# Tuning a minibinder against a CheW-like domain

The target is a CheW-like domain-containing protein from a Desulfobacterales bacterium. Its binding site combines β-strands with neighbouring loops, and the binder is a 71-residue minibinder.

Target sequence: MLLVLFNIGVERFALSCHAVVEILPFLCLKEASPRCEEISGLINYRGRPLPVLDLRRHFAASPCRQRLSSRIIVVNYQDERALGRRERYLGLLAEKVTETVVAADELLEACLQRAAGELKAKHYLDANLVGRELVQWFDPQAEILAILGDRLDLLP

Starting binder: MTKEELREIVSKFSFIIEGGKFVAPKLNEKDDSPEMRKAKKVLEEFYNNLPDGTEDEDYQDLIDMFEEEFQ

This is the structural model for those sequences.
């Protein structure tokens, strides 16, 4: 499976490419005064406003730096709170979005199944799976709901 | 070229992940023009040659490349 690597502050994360719709430059972000403080701004995504969640602001108490390697990862997720499981898009602003890694599907699934059986808040990937870095698994489905909760209803 | 002018150009593109790597910028059909095809080439060259994990401030290099191409 192809994994997209990125940073939130000093910590390194991986997410599945299957959740990724597009990756856009930080430069596309137009800062706004949204009603939800976790949202750093909007982009015009194919004719509709798309909110952008600044992951560094939420997890590390300071905004993502405007660097060439800082990017907006447009992800899809299912809003399971709605009947029929509505598919939604959200931009995730993160740093050092410059690498992908191929993880063996069997090894990745085994690693994630072990982590799901543990009641830990952080799910570290096996170093042999993602190289020599200490990398945490990022599940957009779970993380978006955990960060925003009912505030998802305030977003366009 | 200003940063705002750069944003205007770059916002017409998206980046698609294929074959395990970041791929060349994709231009919307409605924005297709000789000028935007030149811009696409600049973005392809820049992002395909971007050093991994070492670049902290790079927009001036991209501006310089655009100015050279559009002379």
């Amino acid at each position: 499976m192809l994994l997209v690597l990125f940073n939130i502050g000093v910590e390194r994360f991986a997410l599945s490419c299957h959740a990724v719709v597009e990756i856009l430059p930080f430069l596309c972000l137009k800062e706004a005064s949204p009603r939800c403080e976790e949202i750093s701004g909007l982009i015009n995504y194919r004719g509709r406003p798309l909110p952008v969640l600044d992951l560094r602001r939420h997890f590390a108490a300071s905004p993502c730096r405007q660097r060439l390697s800082s990017r907006i990862i447009v992800v899809n997720y299912q809003d399971e709170r709605a009947l029929g499981r509505r598919e939604r898009y959200l931009g995730l602003l993160a740093e050092k979005v410059t690498e992908t890694v191929v993880a063996a599907d069997e090894l990745l699934e085994a690693c994630l199944q072990r982590a799901a059986g543990e009641l830990k808040a952080k799910h570290y990937l096996d170093a042999n799976l993602v190289g020599r870095e200490l990398v945490q698994w990022f599940d957009p489905q779970a993380e978006i709901l955990a960060i925003l909760g009912d505030r998802l209803d305030l977003l366009p | 070229m200003t940063k705002e002018e750069l944003r205007e150009i770059v916002s017409k593109f998206s980046f698609i992940i294929e074959g395990g790597k970041f791929v060349a910028p994709k231009l919307n059909e409605k924005d297709d023009s000789p000028e935007m095809r030149k811009a696409k080439k600049v973005l392809e060259e820049f992002y395909n040659n971007l050093p991994d994990g070492t670049e902290d401030e790079d927009y001036q290099d991209l501006i310089d490349m655009f100015e050279e191409e559009f002379q």

Every structure here is computed, and every change in binding reflects a prediction of the interface rather than a measurement. Each round mutates the working design, the best binder so far, and mutations always refer to binder residues.

## Round 1: Leu6Tyr

Leu6, in the binder's first helix, rests against target Leu27. Does Leu6Tyr reduce predicted affinity?

Result: Yes, it reduces it, and the original stays. The variant has no reliable placement on the target, perhaps because tyrosine is too bulky here.

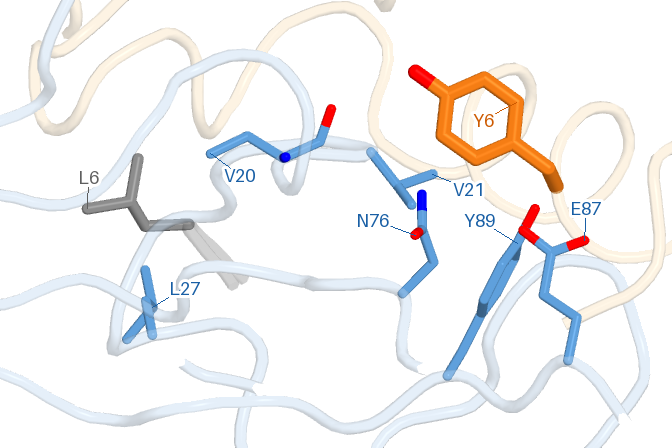
Leu6Tyr laid onto the earlier pose near target Leu27, with the old side chain gray, the new one orange and target residues blue. In every panel, a dashed line is a polar contact in that particular model; the description keeps to bonds found in a majority of the models.

## Round 2: Arg7Ile

Next door, Arg7 touches target Leu27 and hydrogen-bonds to its backbone. Does the Arg7Ile variant outperform the working design in predicted binding?

Result: No, they perform alike, and Arg7 stays. Isoleucine loses the hydrogen bond but lies against target Leu27 and Cys28, which may compensate.

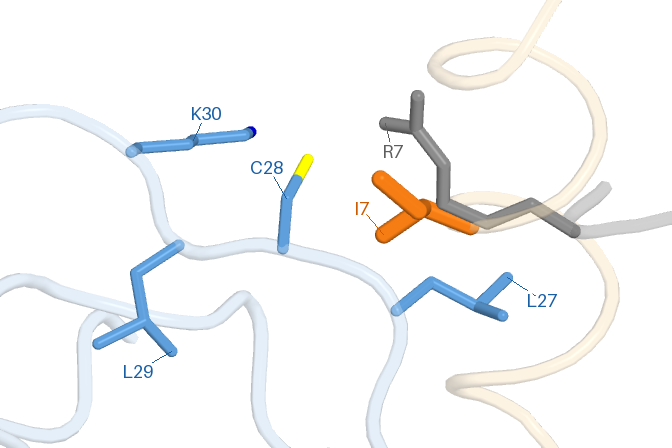
Arg7Ile beside target Leu27, Cys28 and Leu29.

## Round 3: Phe22Leu and Glu57Leu

Phe22, in the binder's second strand, contacts target Ile23, Val97, Thr98 and Glu99. Loop residue Glu57 forms a salt bridge with target Arg67. Would the double mutant be expected to bind less well?

Result: No, it is predicted to bind far better, and becomes the working design. Leu22 keeps most of the old contacts and adds backbone hydrogen bonds to target Arg71 and Thr98. Leu57 nestles against target Phe26, Leu27, Gln66 and Arg67, bonding backbone to backbone with Gln66. Nonpolar burial and backbone pairing probably outweigh the salt bridge, though this round cannot divide the credit.

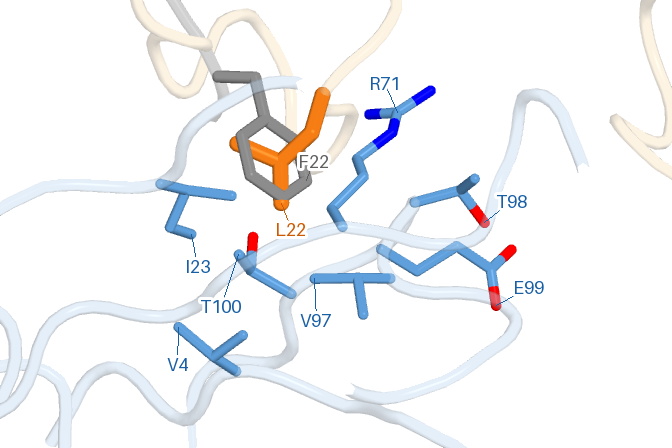
Phe22Leu among target Ile23, Arg71, Val97 and Thr98.

## Round 4: Arg7Tyr and Tyr47Gly

Arg7 now touches target Cys28 and Lys30 and hydrogen-bonds to the Leu29 backbone. Tyr47, in the binder's second helix, leans on target Leu68. What do these mutations do to predicted affinity?

Result: They reduce it sharply and are dropped. No dependable complex emerges. Glycine removes a ring and tends to weaken helices, but either mutation could be responsible.

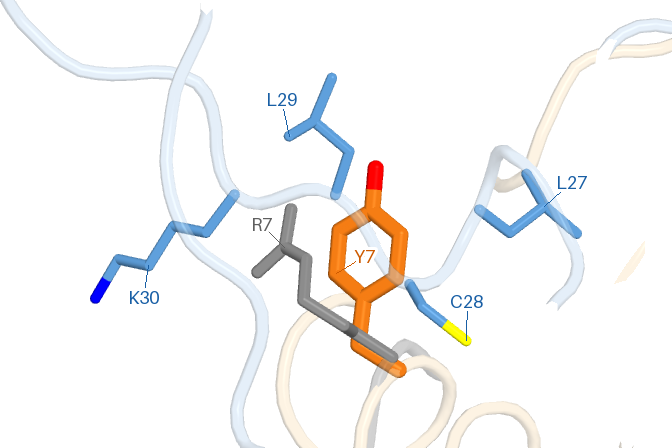
Arg7Tyr laid onto the earlier pose near target Cys28, Leu29 and Lys30.

## Round 5: Asp58Pro

Asp58, in a binder loop, has no lasting contact with the target. If we make Asp58Pro, do we lose predicted affinity?

Result: No, it stays about level, and the working design is unchanged. Proline only grazes target Gln66, Arg67 and Leu68, and nearby gains and losses of contact seem to cancel.

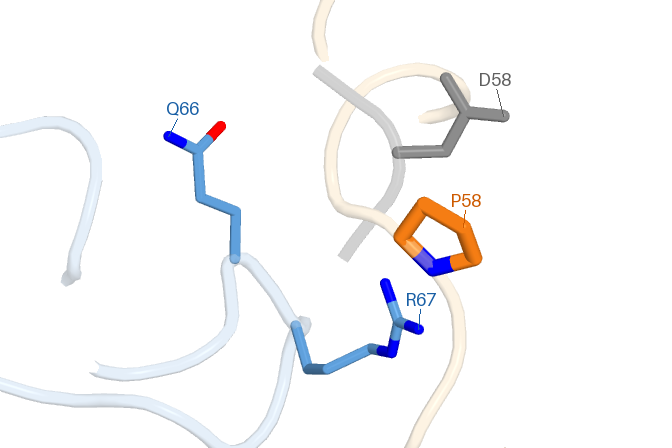
Asp58Pro near target Gln66 and Arg67, with the old binder laid onto the new pose.

## Round 6: Phe46Met

Phe46, in the binder's second helix, presses against target Leu68. Does Phe46Met reduce predicted affinity?

Result: Yes, greatly, so Phe46 stays. Methionine still reaches target Leu68, so that contact does not explain the drop. The rigid ring may support the binder's shape better than a flexible chain does.

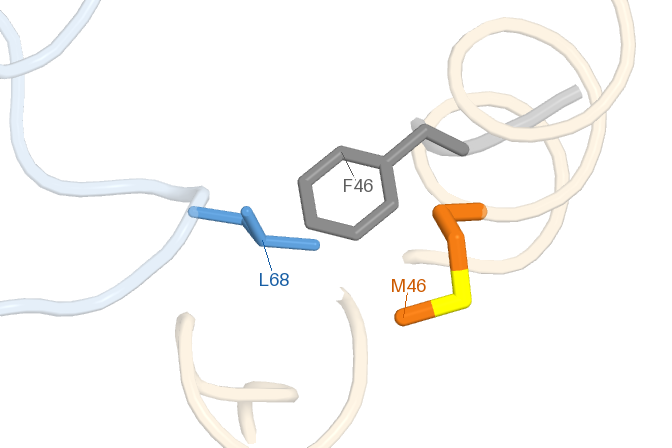
Phe46Met against target Leu68.

## Round 7: Arg7Tyr and Phe15Tyr

Arg7 lies along target Cys28 to Lys30. Loop residue Phe15 pairs its backbone with target Ile23 and contacts Ile23, Leu24, Pro25 and Arg71. Does this variant outperform the working design in predicted binding?

Result: No, it underperforms badly and is discarded. Its position on the target is uncertain. A hydroxyl may fit poorly in Phe15's largely nonpolar surroundings, but Arg7Tyr, shared with round 4, is also a suspect.

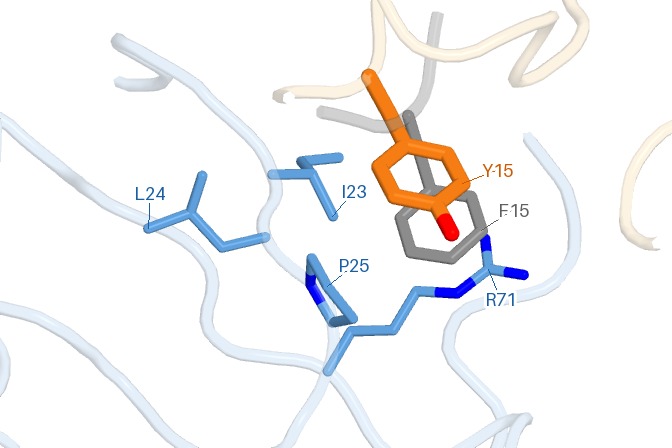
Phe15Tyr with target Ile23, Leu24, Pro25 and Arg71.

## Round 8: Phe46Trp and Asp56Glu

Phe46 meets target Leu68, while loop residue Asp56 forms a salt bridge with target Arg67. Would enlarging both be expected to weaken binding?

Result: Yes, by a wide margin, and neither is kept. The model finds no convincing arrangement. Tryptophan may crowd its neighbours, or the longer glutamate may misplace the charge.

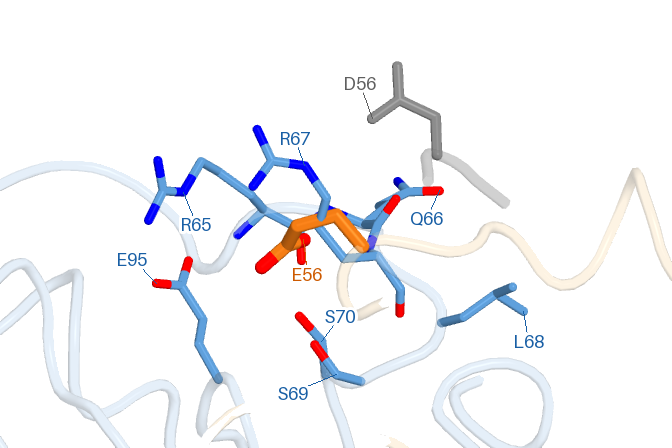
Asp56Glu laid onto the earlier pose near target Arg67, Leu68 and Ser69.

## Round 9: Val10Glu, Phe15Leu and Asp56Glu

Val10, in the binder's first helix, touches target Pro25 and Leu27. Phe15 covers target Ile23 to Pro25, and Asp56 pairs with target Arg67. What does this trio do to predicted affinity?

Result: It cuts it steeply and is set aside. No trustworthy binding mode appears. Placing a charge and a smaller side chain on a nonpolar patch is plausibly costly, although no mutation is isolated.

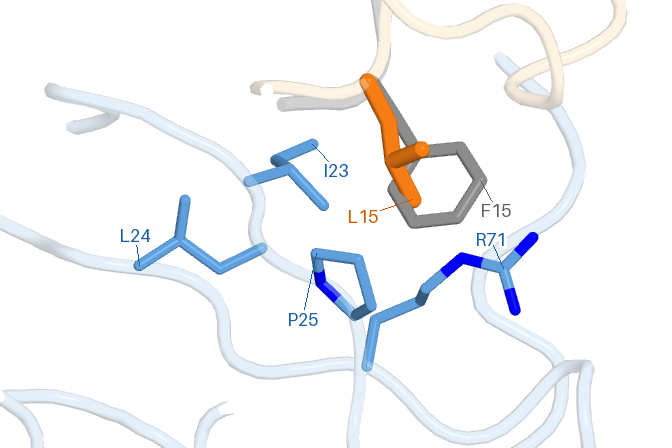
Phe15Leu with target Ile23, Leu24, Pro25 and Arg71.

## Round 10: Ser14His, Leu22Ser and Pro25Trp

Loop residue Ser14 hydrogen-bonds to target Glu22, and Leu22 sits against target Ile23, Val97 and Thr98. The binder's Pro25, also in a loop, just brushes the target's Pro25. If we make all three mutations, do we lose predicted affinity?

Result: Yes, it falls heavily, so all are dropped. The complex is too uncertain to interpret. Serine would leave Leu22's nonpolar niche underfilled, and either larger residue could clash.

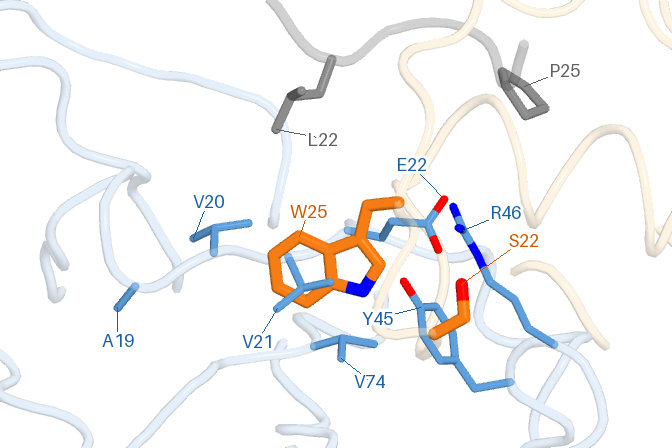
Leu22Ser and Pro25Trp laid onto the earlier pose, with target Val21, Glu22, Tyr45 and Arg46 among the residues drawn.

## Round 11: Arg7Lys and Tyr47Gly

Arg7 bonds to the backbone of target Leu29, and Tyr47 contacts target Leu68. Does this pair reduce predicted affinity?

Result: Yes, severely, and the working design stands. The variant cannot be placed reliably even though position 7 keeps its charge. Together with round 4, this points toward Tyr47Gly without proving it.

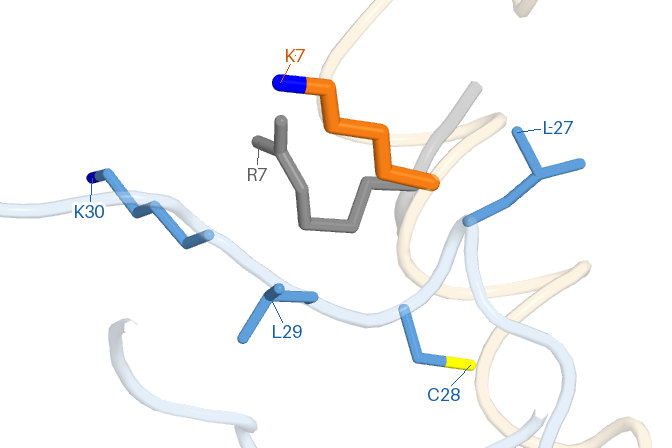
Arg7Lys laid onto the earlier pose near target Cys28, Leu29 and Lys30.

## Round 12: Leu57Glu

Leu57 touches target Phe26, Leu27, Gln66 and Arg67, and this mutation restores the original glutamate. Does the variant outperform the working design in predicted binding?

Result: No, it falls far short, with no settled binding mode, so Leu57 stays. This single change shows that leucine matters to the prediction when Leu22 is present, probably because the nonpolar target Phe26 and Leu27 suit it better than a carboxylate.

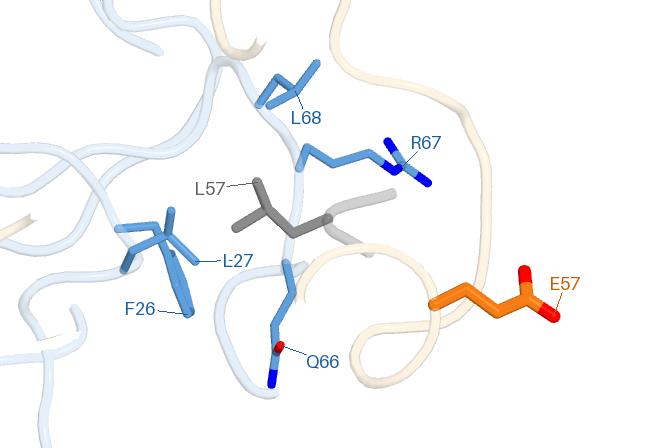
Leu57Glu laid onto the earlier pose among target Phe26, Leu27, Gln66 and Arg67.

## Round 13: Arg7Glu and Ile17Val

Arg7 runs beside target Cys28 to Lys30. Ile17, in the binder's first strand, contacts target Leu2 and Thr100. Would this variant be expected to bind less well?

Result: Yes, much less well, and it is discarded. Glu7 touches target Leu27 and Cys28, bonding to the Cys28 backbone, while Val17 no longer reaches target Leu2. Binder Gly53 and Glu55 also lose backbone bonds to target Ser69 and Leu68, which may contribute.

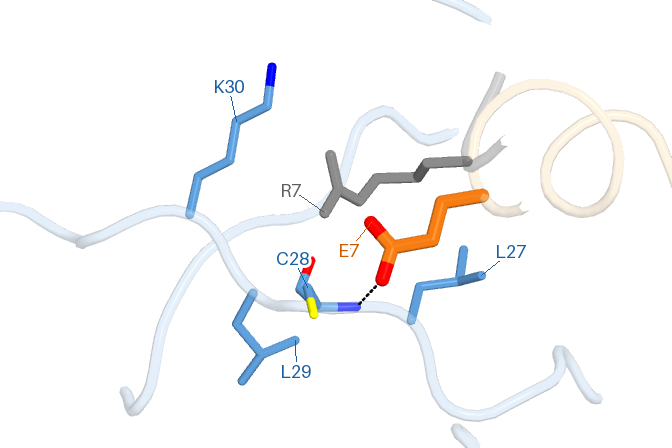
Arg7Glu beside target Leu27, Cys28 and Lys30.

## Round 14: Lys21Arg

Lys21, in the binder's second strand, skims target Thr98 and Thr100. What does Lys21Arg do to predicted affinity?

Result: It raises it, and Arg21 joins the working design. Arginine only skims target Thr98 and Glu99, and binder Ile17 leaves target Leu2, so the contacts do not explain the gain. Attraction to the acidic Glu99 is one possibility.

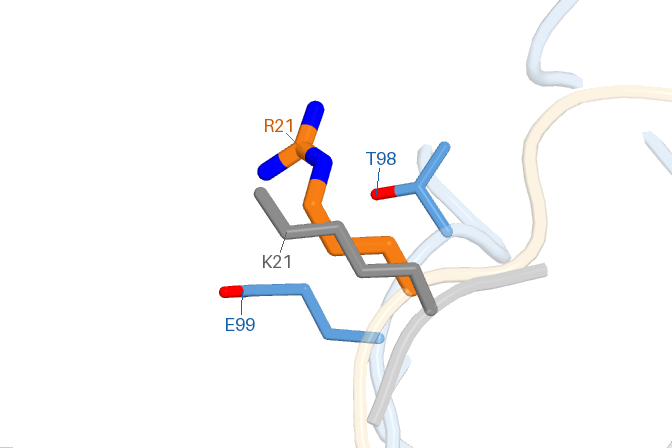
Lys21Arg near target Thr98 and Glu99.

## Round 15: Phe46Tyr and Asp58Pro

Phe46 rests on target Leu68, while Asp58 makes no persistent target contact. If we make both mutations, do we lose predicted affinity?

Result: Yes, it drops sharply, and neither is kept. Tyr46 still touches target Leu68, but binder Gly53 loses its bonds to target Ser69. Asp58Pro alone was neutral in an earlier design, so the added hydroxyl is the likelier cause.

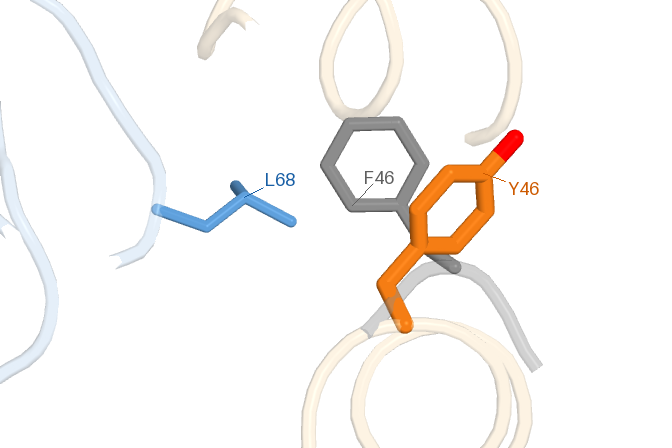
Phe46Tyr against target Leu68.

## Round 16: Glu18Leu and Glu55Tyr

Glu18, in the binder's first strand, makes a backbone hydrogen bond to target Thr100. Loop residue Glu55 pairs its backbone with target Leu68. Do these mutations reduce predicted affinity?

Result: Yes, drastically, and both glutamates stay. No credible complex is modelled. Backbone bonds could survive a side-chain swap, so the old contacts leave the loss unexplained.

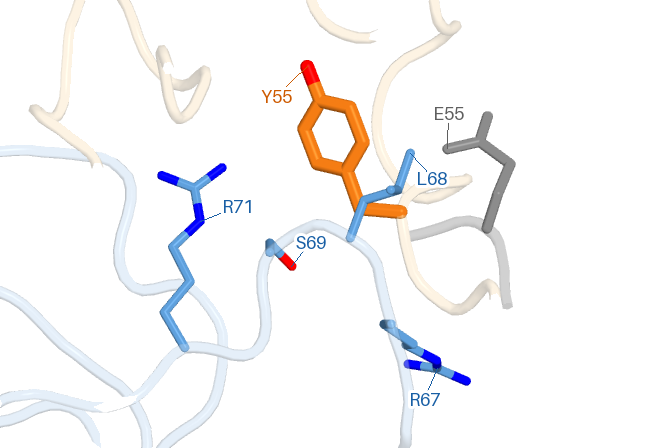
Glu55Tyr laid onto the earlier pose near target Arg67, Leu68 and Ser69.

## Round 17: Ile17Pro, Lys41Glu and Phe66Val

Ile17 now contacts target Val20 and Ile23. Lys41 and Phe66, in the binder's second and third helices, have no regular target partners. Does this variant outperform the working design in predicted binding?

Result: Yes, it outperforms, and all three mutations are carried forward. The binder shifts: Pro17 meets target Leu2, and binder Phe13, Leu22 and Leu50 gain contacts with target Pro25, Thr100 and Ser69, respectively. Arg7 lets go of target Cys28 to Lys30. Glu41 and Val66 remain off the interface. The new seating may explain the gain, but no single mutation can claim it.

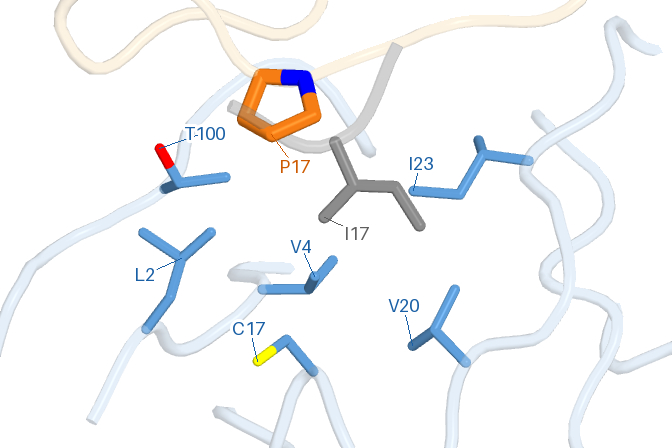
Ile17Pro with target Leu2, Val20, Ile23 and Thr100.

## Round 18: Asp56Glu and Glu68Lys

Asp56 now hydrogen-bonds to target Arg67 and Ser69 and forms a salt bridge with target Lys96. Glu68, in the binder's third helix, stays clear of the target. Would this variant be expected to bind less well?

Result: Yes, far less well, and it is dropped. Glu56 retains only a glancing contact with target Arg67, Lys68 finds no partner, and binder Tyr59 leaves target Phe26. The extra methylene probably spoils Asp56's network, though Asp56Glu is never tried alone.

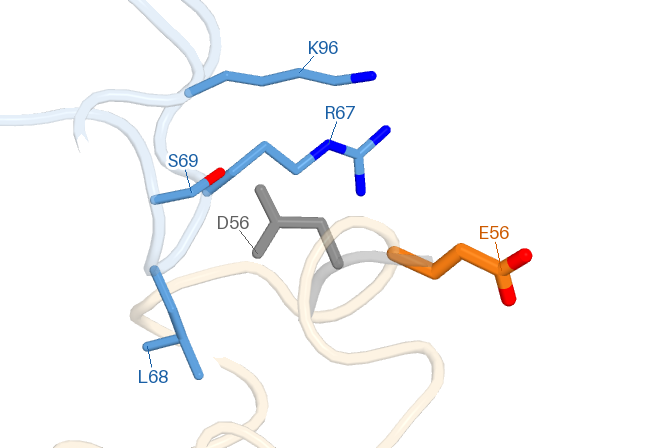
Asp56Glu near target Arg67, Ser69 and Lys96.

## The final design

The best design comes from round 17 and carries Ile17Pro, Lys21Arg, Phe22Leu, Lys41Glu, Glu57Leu and Phe66Val. It is predicted to bind far better than the starting binder, with a confidently modelled interface.

Final binder: MTKEELREIVSKFSFIPEGGRLVAPKLNEKDDSPEMRKAKEVLEEFYNNLPDGTEDLDYQDLIDMVEEEFQ

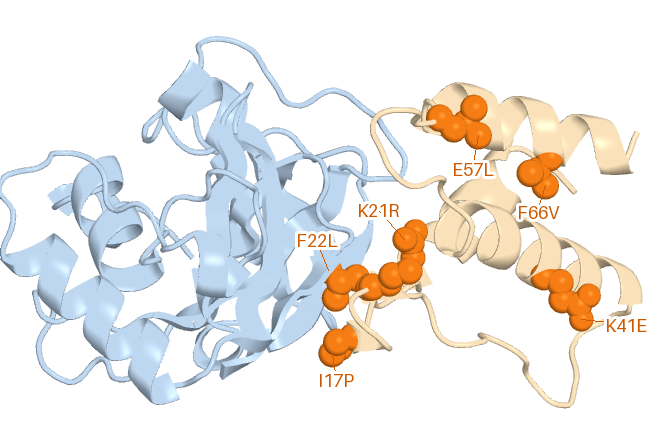
The final complex, with the target pale blue, the binder pale orange and side chains that differ from the start as orange spheres.

## What this target wants

The predictions favor nonpolar cover of two patches, secured by backbone hydrogen bonds. On the first, binder Val10, Phe13 and Phe15 gather around target Pro25, while Leu22 lies against target Ile23 and Val97. Binder Phe15, Gly20 and Leu22 pair their backbones with target Ile23, Thr100 and Thr98, respectively.

The second patch centres on target Leu68, surrounded by binder Tyr47, Leu50, Leu57 and Leu62, with Tyr59 on target Phe26. Short polar side chains complete the interface: binder Ser14 for target Glu22, and binder Asp56 for target Ser69 and Lys96. Arginine is favored over lysine at binder position 21, and phenylalanine at 46, although Phe46 has no direct target contact in the final model.

In the binder, the predictions argue most directly against glutamate at 57, methionine at 46 and tyrosine at 6. Combined mutations also advise caution with larger rings at 46, glycine at 47, glutamate at 56, replacements for Phe15, and polar residues at 10 or 22.